# Mutating a minibinder against MESH1

The binder covers a largely helical surface near the N-terminus of MESH1, a guanosine-3',5'-bis(diphosphate) 3'-pyrophosphohydrolase from Eumetazoa. Alanine, leucine and isoleucine side chains lie there among charged residues and neighbouring loops. All structures and binding effects described here are computed, and none has been measured.

Target sequence: MDSDAALLLEAADFAAFKHRDQRRKDTNSTPYINHPIGVARILSHEGGVTDIKVLQAALLHDTVEDTDTTLEELEAKFGEAVAGIVREVTDDKSLPKQERKRLQVEHAPHCSPQAKLVKLADKLYNLRDLNRCTPVGWNTERVQEYFVWASEVVKGLKGTNSALEGKLEDLFREAFNSDGKATRLYC

Starting sequence of the 69-residue minibinder: MSPEEIFKKAYELLQIVGVPVSYEELLRLKDEYGYEKVLDYYLQKLFKNAEKIGFDPDSDENEMFYPKL

Predicted starting complex, target first:
């Protein structure tokens, strides 16, 4: 199978199977697979990314972290380059959440350009979700802390993709007023 | 995977994510335009559907949830 669409659909099918029992927490119980598809869309349509290995990695980027998929399985199916990118964007779940978040900030400037692209798109997708509406049960502080943490991660990704970085900068500017205070987002 | 297998699995994925398409119409389009054109069509439909992000802008009483961050 040689066409770009076929290669991406193959990765999407694999990820959809792996995520088949997972749902996002929304009113429609949206299938989880929409998240990695949306991340790949951001890279392709908003970032101008044409590298099929990067787009496949975006489609697969949560499979090792959130399913029983192994890096060895990904390497066998999609090759060393794709599996390597997924490894770079996969947290070590044996560590506490606070440590994983700290390590994302620390490691961001040192990952490959390909992994940086996936990380930019993933942050943009998630920040757009938060920007649309504060979820029931979240307070303003929790939303603010996420935006602050995400801005620190994104600082380490600077110089990777000006289109995606510009969109992230706009979101951070809207979330932080001229006095450095986060503003409340309305749905 | 063969082009035929990918075609069938992409249709199944569209059903999973709730995009209404007729398999018979997609077969007719494949016969008219070829596998590559229809596979690209599938991909674009999946991408457009993913823009919804689990938020339904047409609902009057949307409740928005974020994944655990």
């Amino acid at each position: 199978m040689d066409s770009d669409a076929a290669l991406l659909l193959e990765a999407a099918d694999f990820a959809a199977f792996k995520h088949r029992d997972q749902r996002r927490k929304d009113t429609n119980s949206t299938p989880y697979i929409n998240h990695p598809i949306g991340v790949a869309r951001i890279l392709s349509h908003e970032g101008g990314v044409t590298d099929i290995k990067v787009l496949q990695a975006a489609l697969l980027h949560d499979t090792v972290e959130d399913t029983d998929t192994t890096l060895e399985e990904l390497e066998a199916k999609f090759g060393e380059a794709v599996a390597g990118i997924v490894r770079e964007v996969t947290d070590d779940k044996s560590l506490p959440k606070q440590e994983r978040k700290r390590l994302q900030v620390e490691h961001a400037p040192h990952c490959s350009p390909q992994a940086k692209l996936v990380k930019l798109a993933d942050k943009l997708y998630n920040l757009r979700d938060l920007n649309r509406c504060t979820p029931v049960g979240w307070n303003t502080e929790r939303v603010q802390e996420y935006f602050v943490w995400a801005s620190e991660v994104v600082k380490g990704l600077k110089g990777t993709n000006s289109a995606l970085e510009g969109k992230l900068e706009d979101l951070f500017r809207e979330a932080f007023n001229s006095d450095g205070k986060a503003t409340r987002l309305y749905c | 995977m063969s082009p035929e297998e990918i075609f069938k699995k992409a249709y199944e994925l569209l059903q999973i994510v709730g995009v209404p398409v007729s398999y018979e119409e997609l077969l007719r389009l494949k016969d008219e335009y070829g596998y590559e054109k229809v596979l690209d069509y599938y991909l674009q439909k999946l991408f457009k559907n993913a823009e919804k992000i689990g938020f339904d802008p047409d609902s009057d009483e949307n409740e928005m949830f974020y994944p655990k961050l």

The binder meets this surface mainly through its first and third helices. At each step, mutations are made in the best design so far, and the variant is compared with that design.

## Step 1: I6P

Binder I6, in the first helix, rests against target A6 and L9. With proline in its place, predicted affinity is much lower. P6 reaches only target A6, the binder shifts, and its Y42 and L46 lose their contacts with target L9 and I37. Binder E12 also comes near the like charge of target D13. Proline probably both disturbs the helix and covers too little of the nonpolar surface.

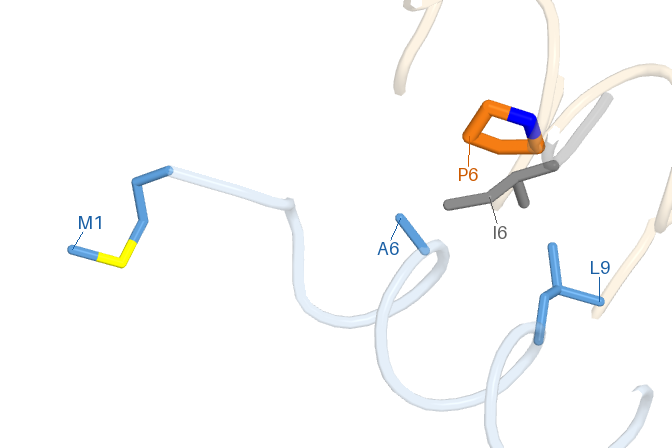
I6P beside target M1, A6 and L9, with the old side chain gray, the new one orange and target residues blue. Only one of the repeated predictions is pictured each time, with dashes for its possible hydrogen bonds; a bond that most other predictions lack is treated as absent in the text.

## Step 2: I6L + I53L

The same binder I6 becomes leucine, as does I53, a loop residue lying against target Y125. Predicted affinity is higher, and both mutations are carried forward. In an adjusted pose, L6 keeps target A6 and L9 and adds E10, while L53 lies against target N34. Leucine branches farther from the backbone and suits helices better than isoleucine, which may help at position 6, although this step cannot separate the two mutations.

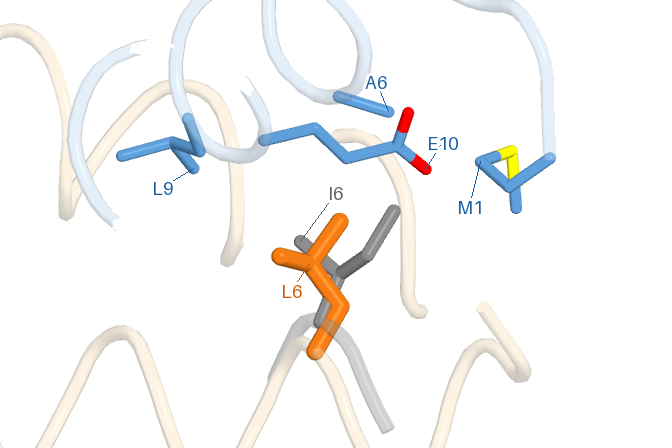
I6L with target M1, A6, L9 and E10.

## Step 3: Y35G + L39Y

In the binder's third helix, Y35 touches target M1, and L39 covers target A6 and L9. The pair of mutations lowers predicted affinity. G35 has no stable contact, whereas Y39 retains both partners and adds target A5. Losing the ring at 35, loosening the helix with glycine or accommodating extra bulk at 39 could each outweigh that addition.

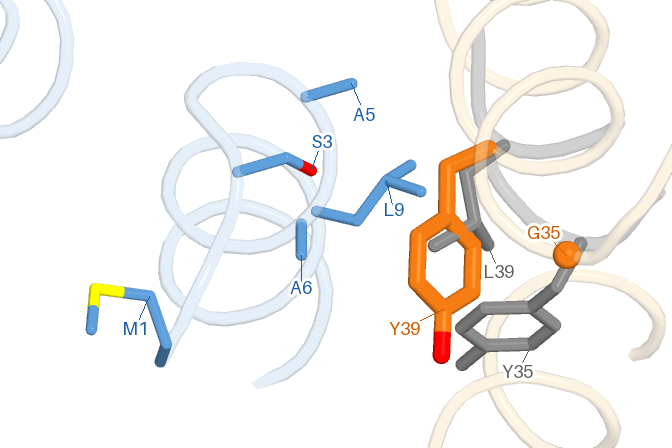
Y35G and L39Y near target M1, S3, A5, A6 and L9.

## Step 4: L43F + F47H

Binder L43 sits against target A5 and L8. A turn along the helix, F47 nestles among target I37, A40, R41 and H45. Predicted affinity falls sharply, and the variant cannot be placed reliably on the target. Phenylalanine may crowd the first site, or the smaller, more polar histidine may fill the second poorly.

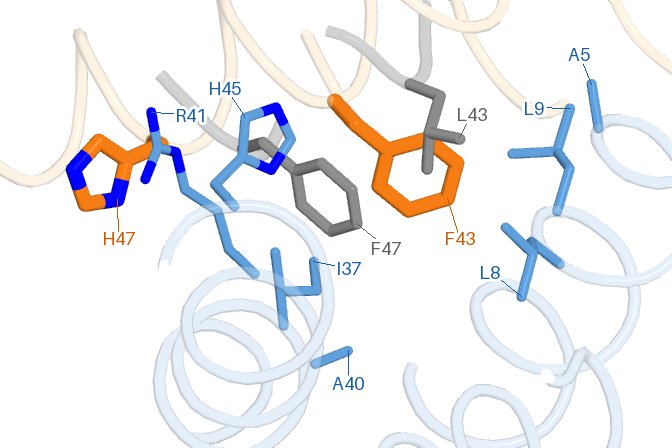
L43F and F47H among target A5, L8, L9, I37, A40, R41 and H45.

## Step 5: I16Y

Binder I16, in the first helix, only grazes target P31 and I33. Tyrosine here gives higher predicted affinity and is kept. Y16 packs against both residues and hydrogen-bonds to the backbone of target R20, and a shift in pose brings binder L43 onto target L9. The likely advantage is reach: the ring spans a gap to nonpolar surface while its hydroxyl can find a polar partner.

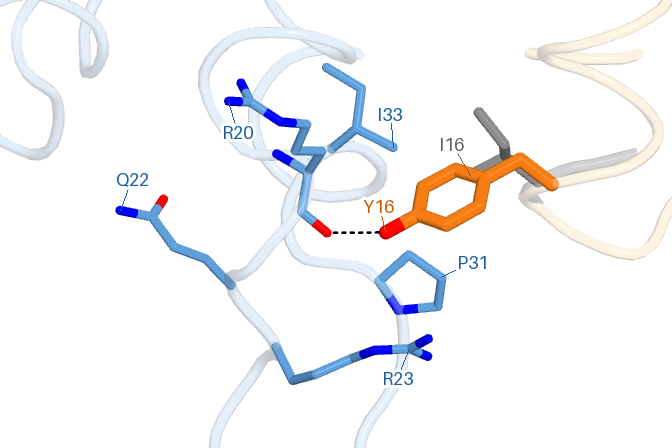
I16Y with target R20, Q22, R23, P31 and I33.

## Step 6: L46K

Binder L46 lies against target I37 from the third helix. Lysine leaves predicted affinity far lower, with no dependable bound arrangement. Burying a charge against isoleucine is the probable cost, since lysine would give up water without gaining a partner there.

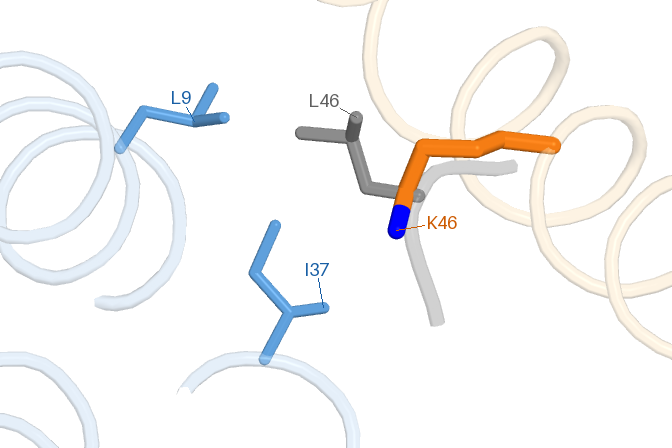
L46K, laid onto the earlier design's pose, near target L9 and I37.

## Step 7: M1R

The binder's first residue, M1, brushes target E10 and D13. With arginine, predicted affinity is essentially unchanged, and the mutation is not retained. R1 forms salt bridges to both acids, but the pose moves and binder L43 leaves target L9. Exposed salt bridges at a chain end may be worth little, or the lost packing may cancel them.

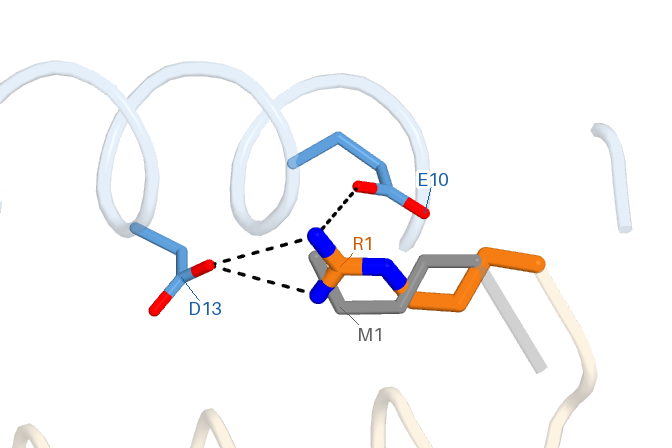
M1R beside target E10 and D13.

## Step 8: F47N + F55L + E61D

Binder F47 fills the site around target I37, A40, R41 and H45. In the following loop, F55 skims target R132 and E61 has no regular partner. Predicted affinity drops steeply, and no trustworthy pose emerges. Replacing the well-packed ring with a small amide is the likeliest cause, though the loop mutations may contribute.

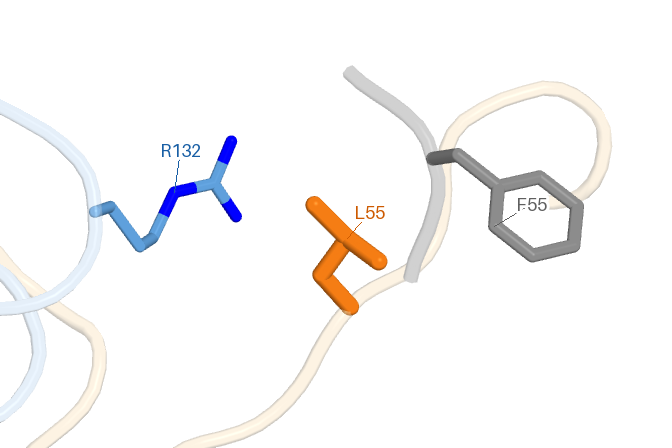
F55L, laid onto the earlier design's pose, near target R132.

## Step 9: L13Q

In the first helix, binder L13 contacts target A12. Glutamine makes predicted affinity much lower. Q13 still touches A12 and adds target A16, while the backbone hydrogen bond to target R132 passes from binder L53 to E51. The contacts alone do not explain the loss; plausibly, a polar amide is poorly satisfied against alanine methyl groups.

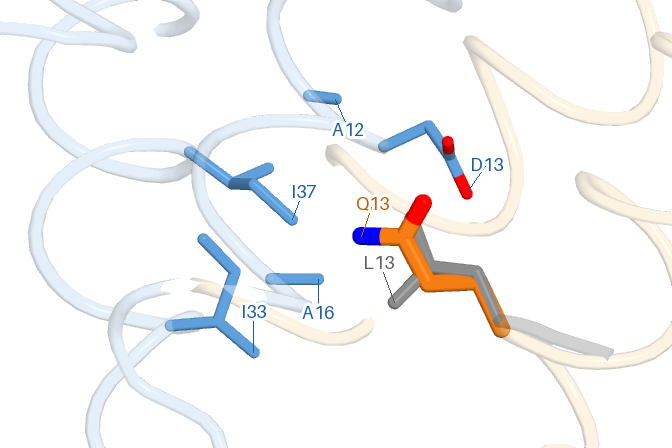
L13Q among target A12, D13, A16, I33 and I37.

## Step 10: L6I + A10L

Binder L6 spans target A6, L9 and E10, and binder A10 also touches target L9. The result is a far lower predicted affinity. L10 stays on target L9, but I6 now meets only target M1. Binder Y16 loses its bond to target R20 and binder L39 leaves target L9, despite a new salt bridge from binder K9 to target D13. The larger residue at 10 may wedge the helix out of position, though the return to isoleucine could also matter.

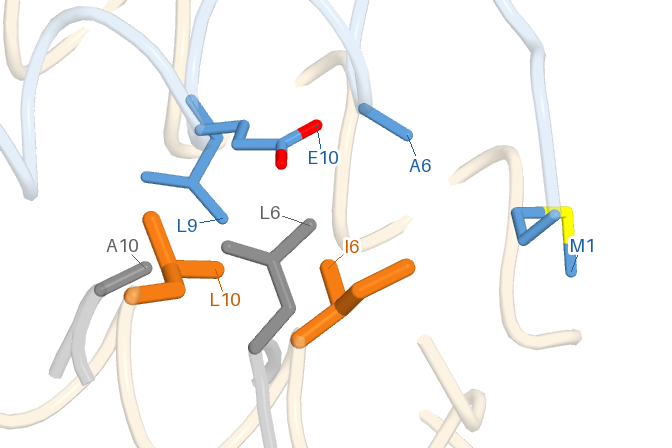
L6I and A10L with target M1, A6, L9 and E10.

## Step 11: M1P + Q44D + F47Y

Binder M1 lightly touches target E10 and D13, Q44 hydrogen-bonds to target H45, and F47 packs between target I37 and H45. Together these mutations bring predicted affinity far down. P1 contacts target E10 and Y47 keeps the phenylalanine's partners, but the shorter D44 loses its bond. Binder Y16 also leaves target I33, and binder L53 parts from target R132. An awkwardly buried hydroxyl at 47 is one possible cause, but no mutation is isolated.

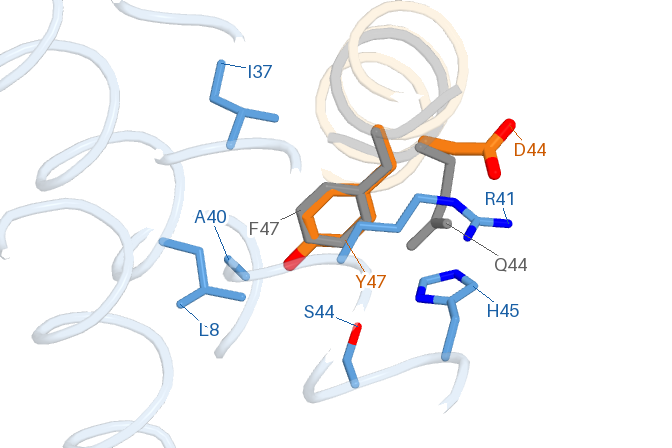
Q44D and F47Y near target L8, I37, A40, R41, S44 and H45.

## Step 12: A10I + E51D + L53F

Binder A10 and E51 lie against target L9 and R41 respectively, and the backbone of binder L53 bonds to target R132. Predicted affinity is much lower. I10 still touches target L9, though binder Y42 no longer does. D51 makes a salt bridge with target R41, while F53 rests on target T30 without the backbone bond. As in step 10, bulk at position 10 may displace neighbouring contacts.

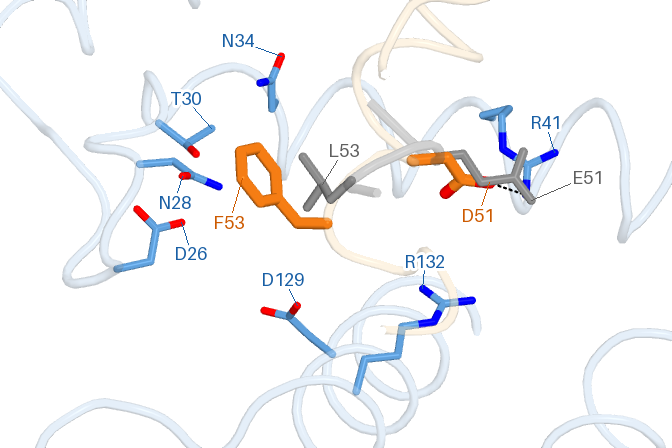
E51D and L53F near target T30, N34, R41 and R132.

## Step 13: L6T + E51T

Threonine replaces both binder L6, which covers target A6, L9 and E10, and binder E51, which leans on target R41. A large fall in predicted affinity follows. T51 stays against R41, but T6 hardly reaches A6 and L9. Hydrogen bonds from binder N49 to target N34 and from binder L53 to target R132 disappear. Threonine is probably too short and polar for position 6, and the lost charge at 51 may add to the cost.

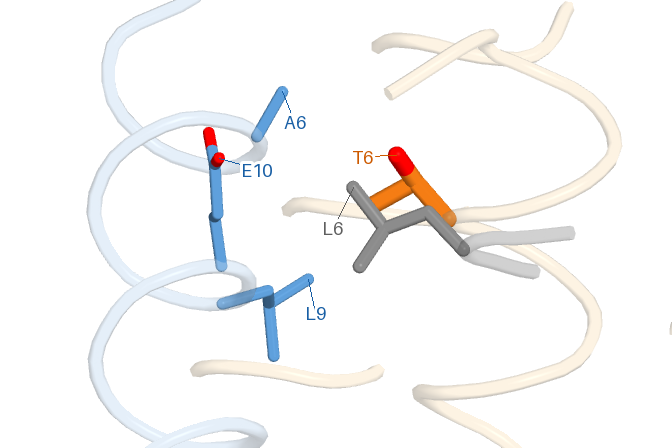
L6T beside target A6, L9 and E10.

## Step 14: L6V + L43S + N62T

Binder L6 and L43 both touch target L9, with L43 also covering target A5 and L8; N62, in a loop, has no consistent contact. Predicted affinity is far lower, and the bound position becomes uncertain. Shortening both leucines presumably strips too much cover from the same nonpolar patch.

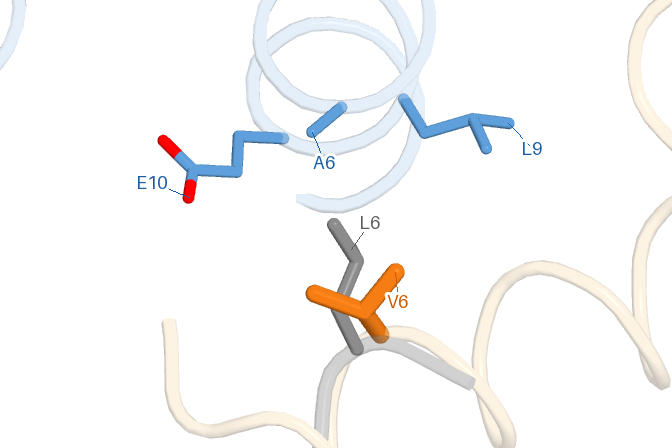
L6V, laid onto the earlier design's pose, with target A6, L9 and E10.

## Step 15: M1N + F47V

Binder M1 makes glancing contact with target E10 and D13, while F47 is enclosed by target I37, A40, R41 and H45. This variant has much lower predicted affinity and no convincing pose. Valine is nonpolar but probably too small to fill the ring's place. Position 1, which tolerated arginine, seems the less likely cause.

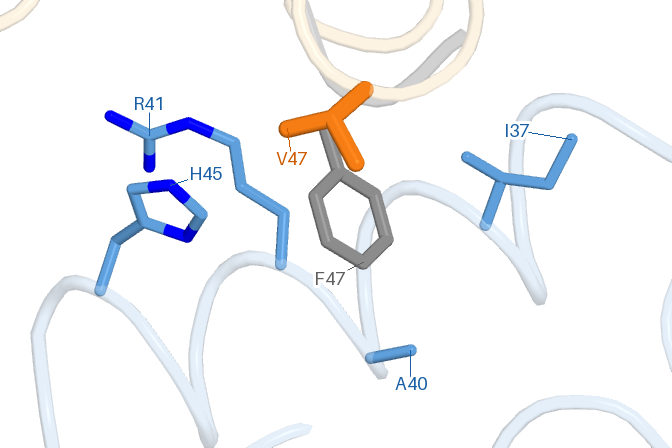
F47V among target I37, A40, R41 and H45.

## Step 16: K8E + A10G + L27K

Binder A10 touches target L9, whereas K8 in the first helix and L27 in the second make no lasting contact. Predicted affinity rises, and all three mutations are carried forward. None of the new residues contacts the target steadily, so the effect appears indirect. As the pose shifts, binder M1 gains packing and a backbone hydrogen bond with target E10, and binder E36 bonds to target S3, although binder Q44 releases target H45. Glycine may let the helix settle more favorably, consistent with the losses in variants bearing larger residues at 10, but the charge changes could also be responsible.

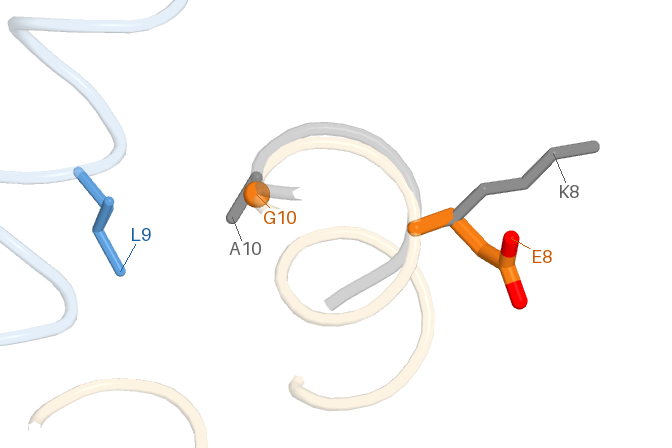
K8E and A10G with target L9.

## Step 17: E36Y + L43Y + L53K

Binder E36 hydrogen-bonds to target S3, and L43 covers target A5, L8 and L9. Binder L53 touches target T30 and N34 and bonds through its backbone to R132. Predicted affinity ends up far lower. K53 preserves the leucine's contacts, but Y36 merely packs against S3, and Y43 retains only L8. As with phenylalanine in step 4, a ring at 43 may fit badly, though the lost hydrogen bond could share the blame.

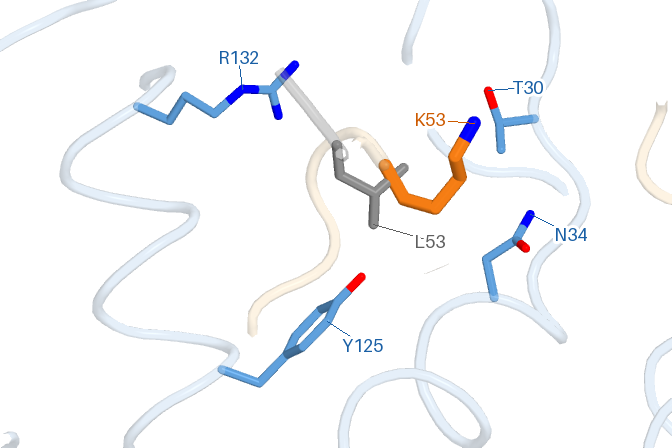
L53K near target T30, N34, Y125 and R132.

## The resulting design

The best design overall comes from step 16 and carries I6L + K8E + A10G + I16Y + L27K + I53L. Its predicted affinity is far higher than that of the starting design, and its interface is modelled with confidence.

Final sequence: MSPEELFEKGYELLQYVGVPVSYEELKRLKDEYGYEKVLDYYLQKLFKNAEKLGFDPDSDENEMFYPKL

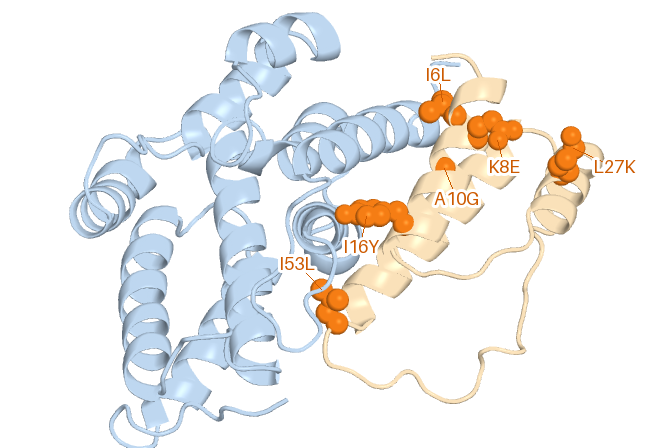
The final complex, with the target pale blue, the binder pale orange and side chains that differ from the start shown as orange spheres.

## What MESH1 asks of a binder

The predictions favor close nonpolar packing on two patches. Binder L6, L39, Y42 and L43 cover the one around target L9, with L13 nearby on target A12. Binder L46, F47 and A50 cover the one around target I37. Leucine is favored at 6, 13, 39, 43 and 46, and phenylalanine at 47, where every replacement fared poorly, though always alongside other mutations. Position 10 appears to need a very small residue.

At the rim, the models favor tyrosine at binder position 16, reaching target P31, I33 and the R20 backbone. Binder E36, N49, E51 and the L53 backbone supply polar links to target S3, N34, R41 and R132 respectively.

The predictions argue against proline at binder position 6, polar or charged residues at 13 and 46, bulk at 10, rings at 43 and shortened side chains over either patch. None of the added salt bridges came with higher predicted affinity, so a good nonpolar fit appears to be the first thing to secure.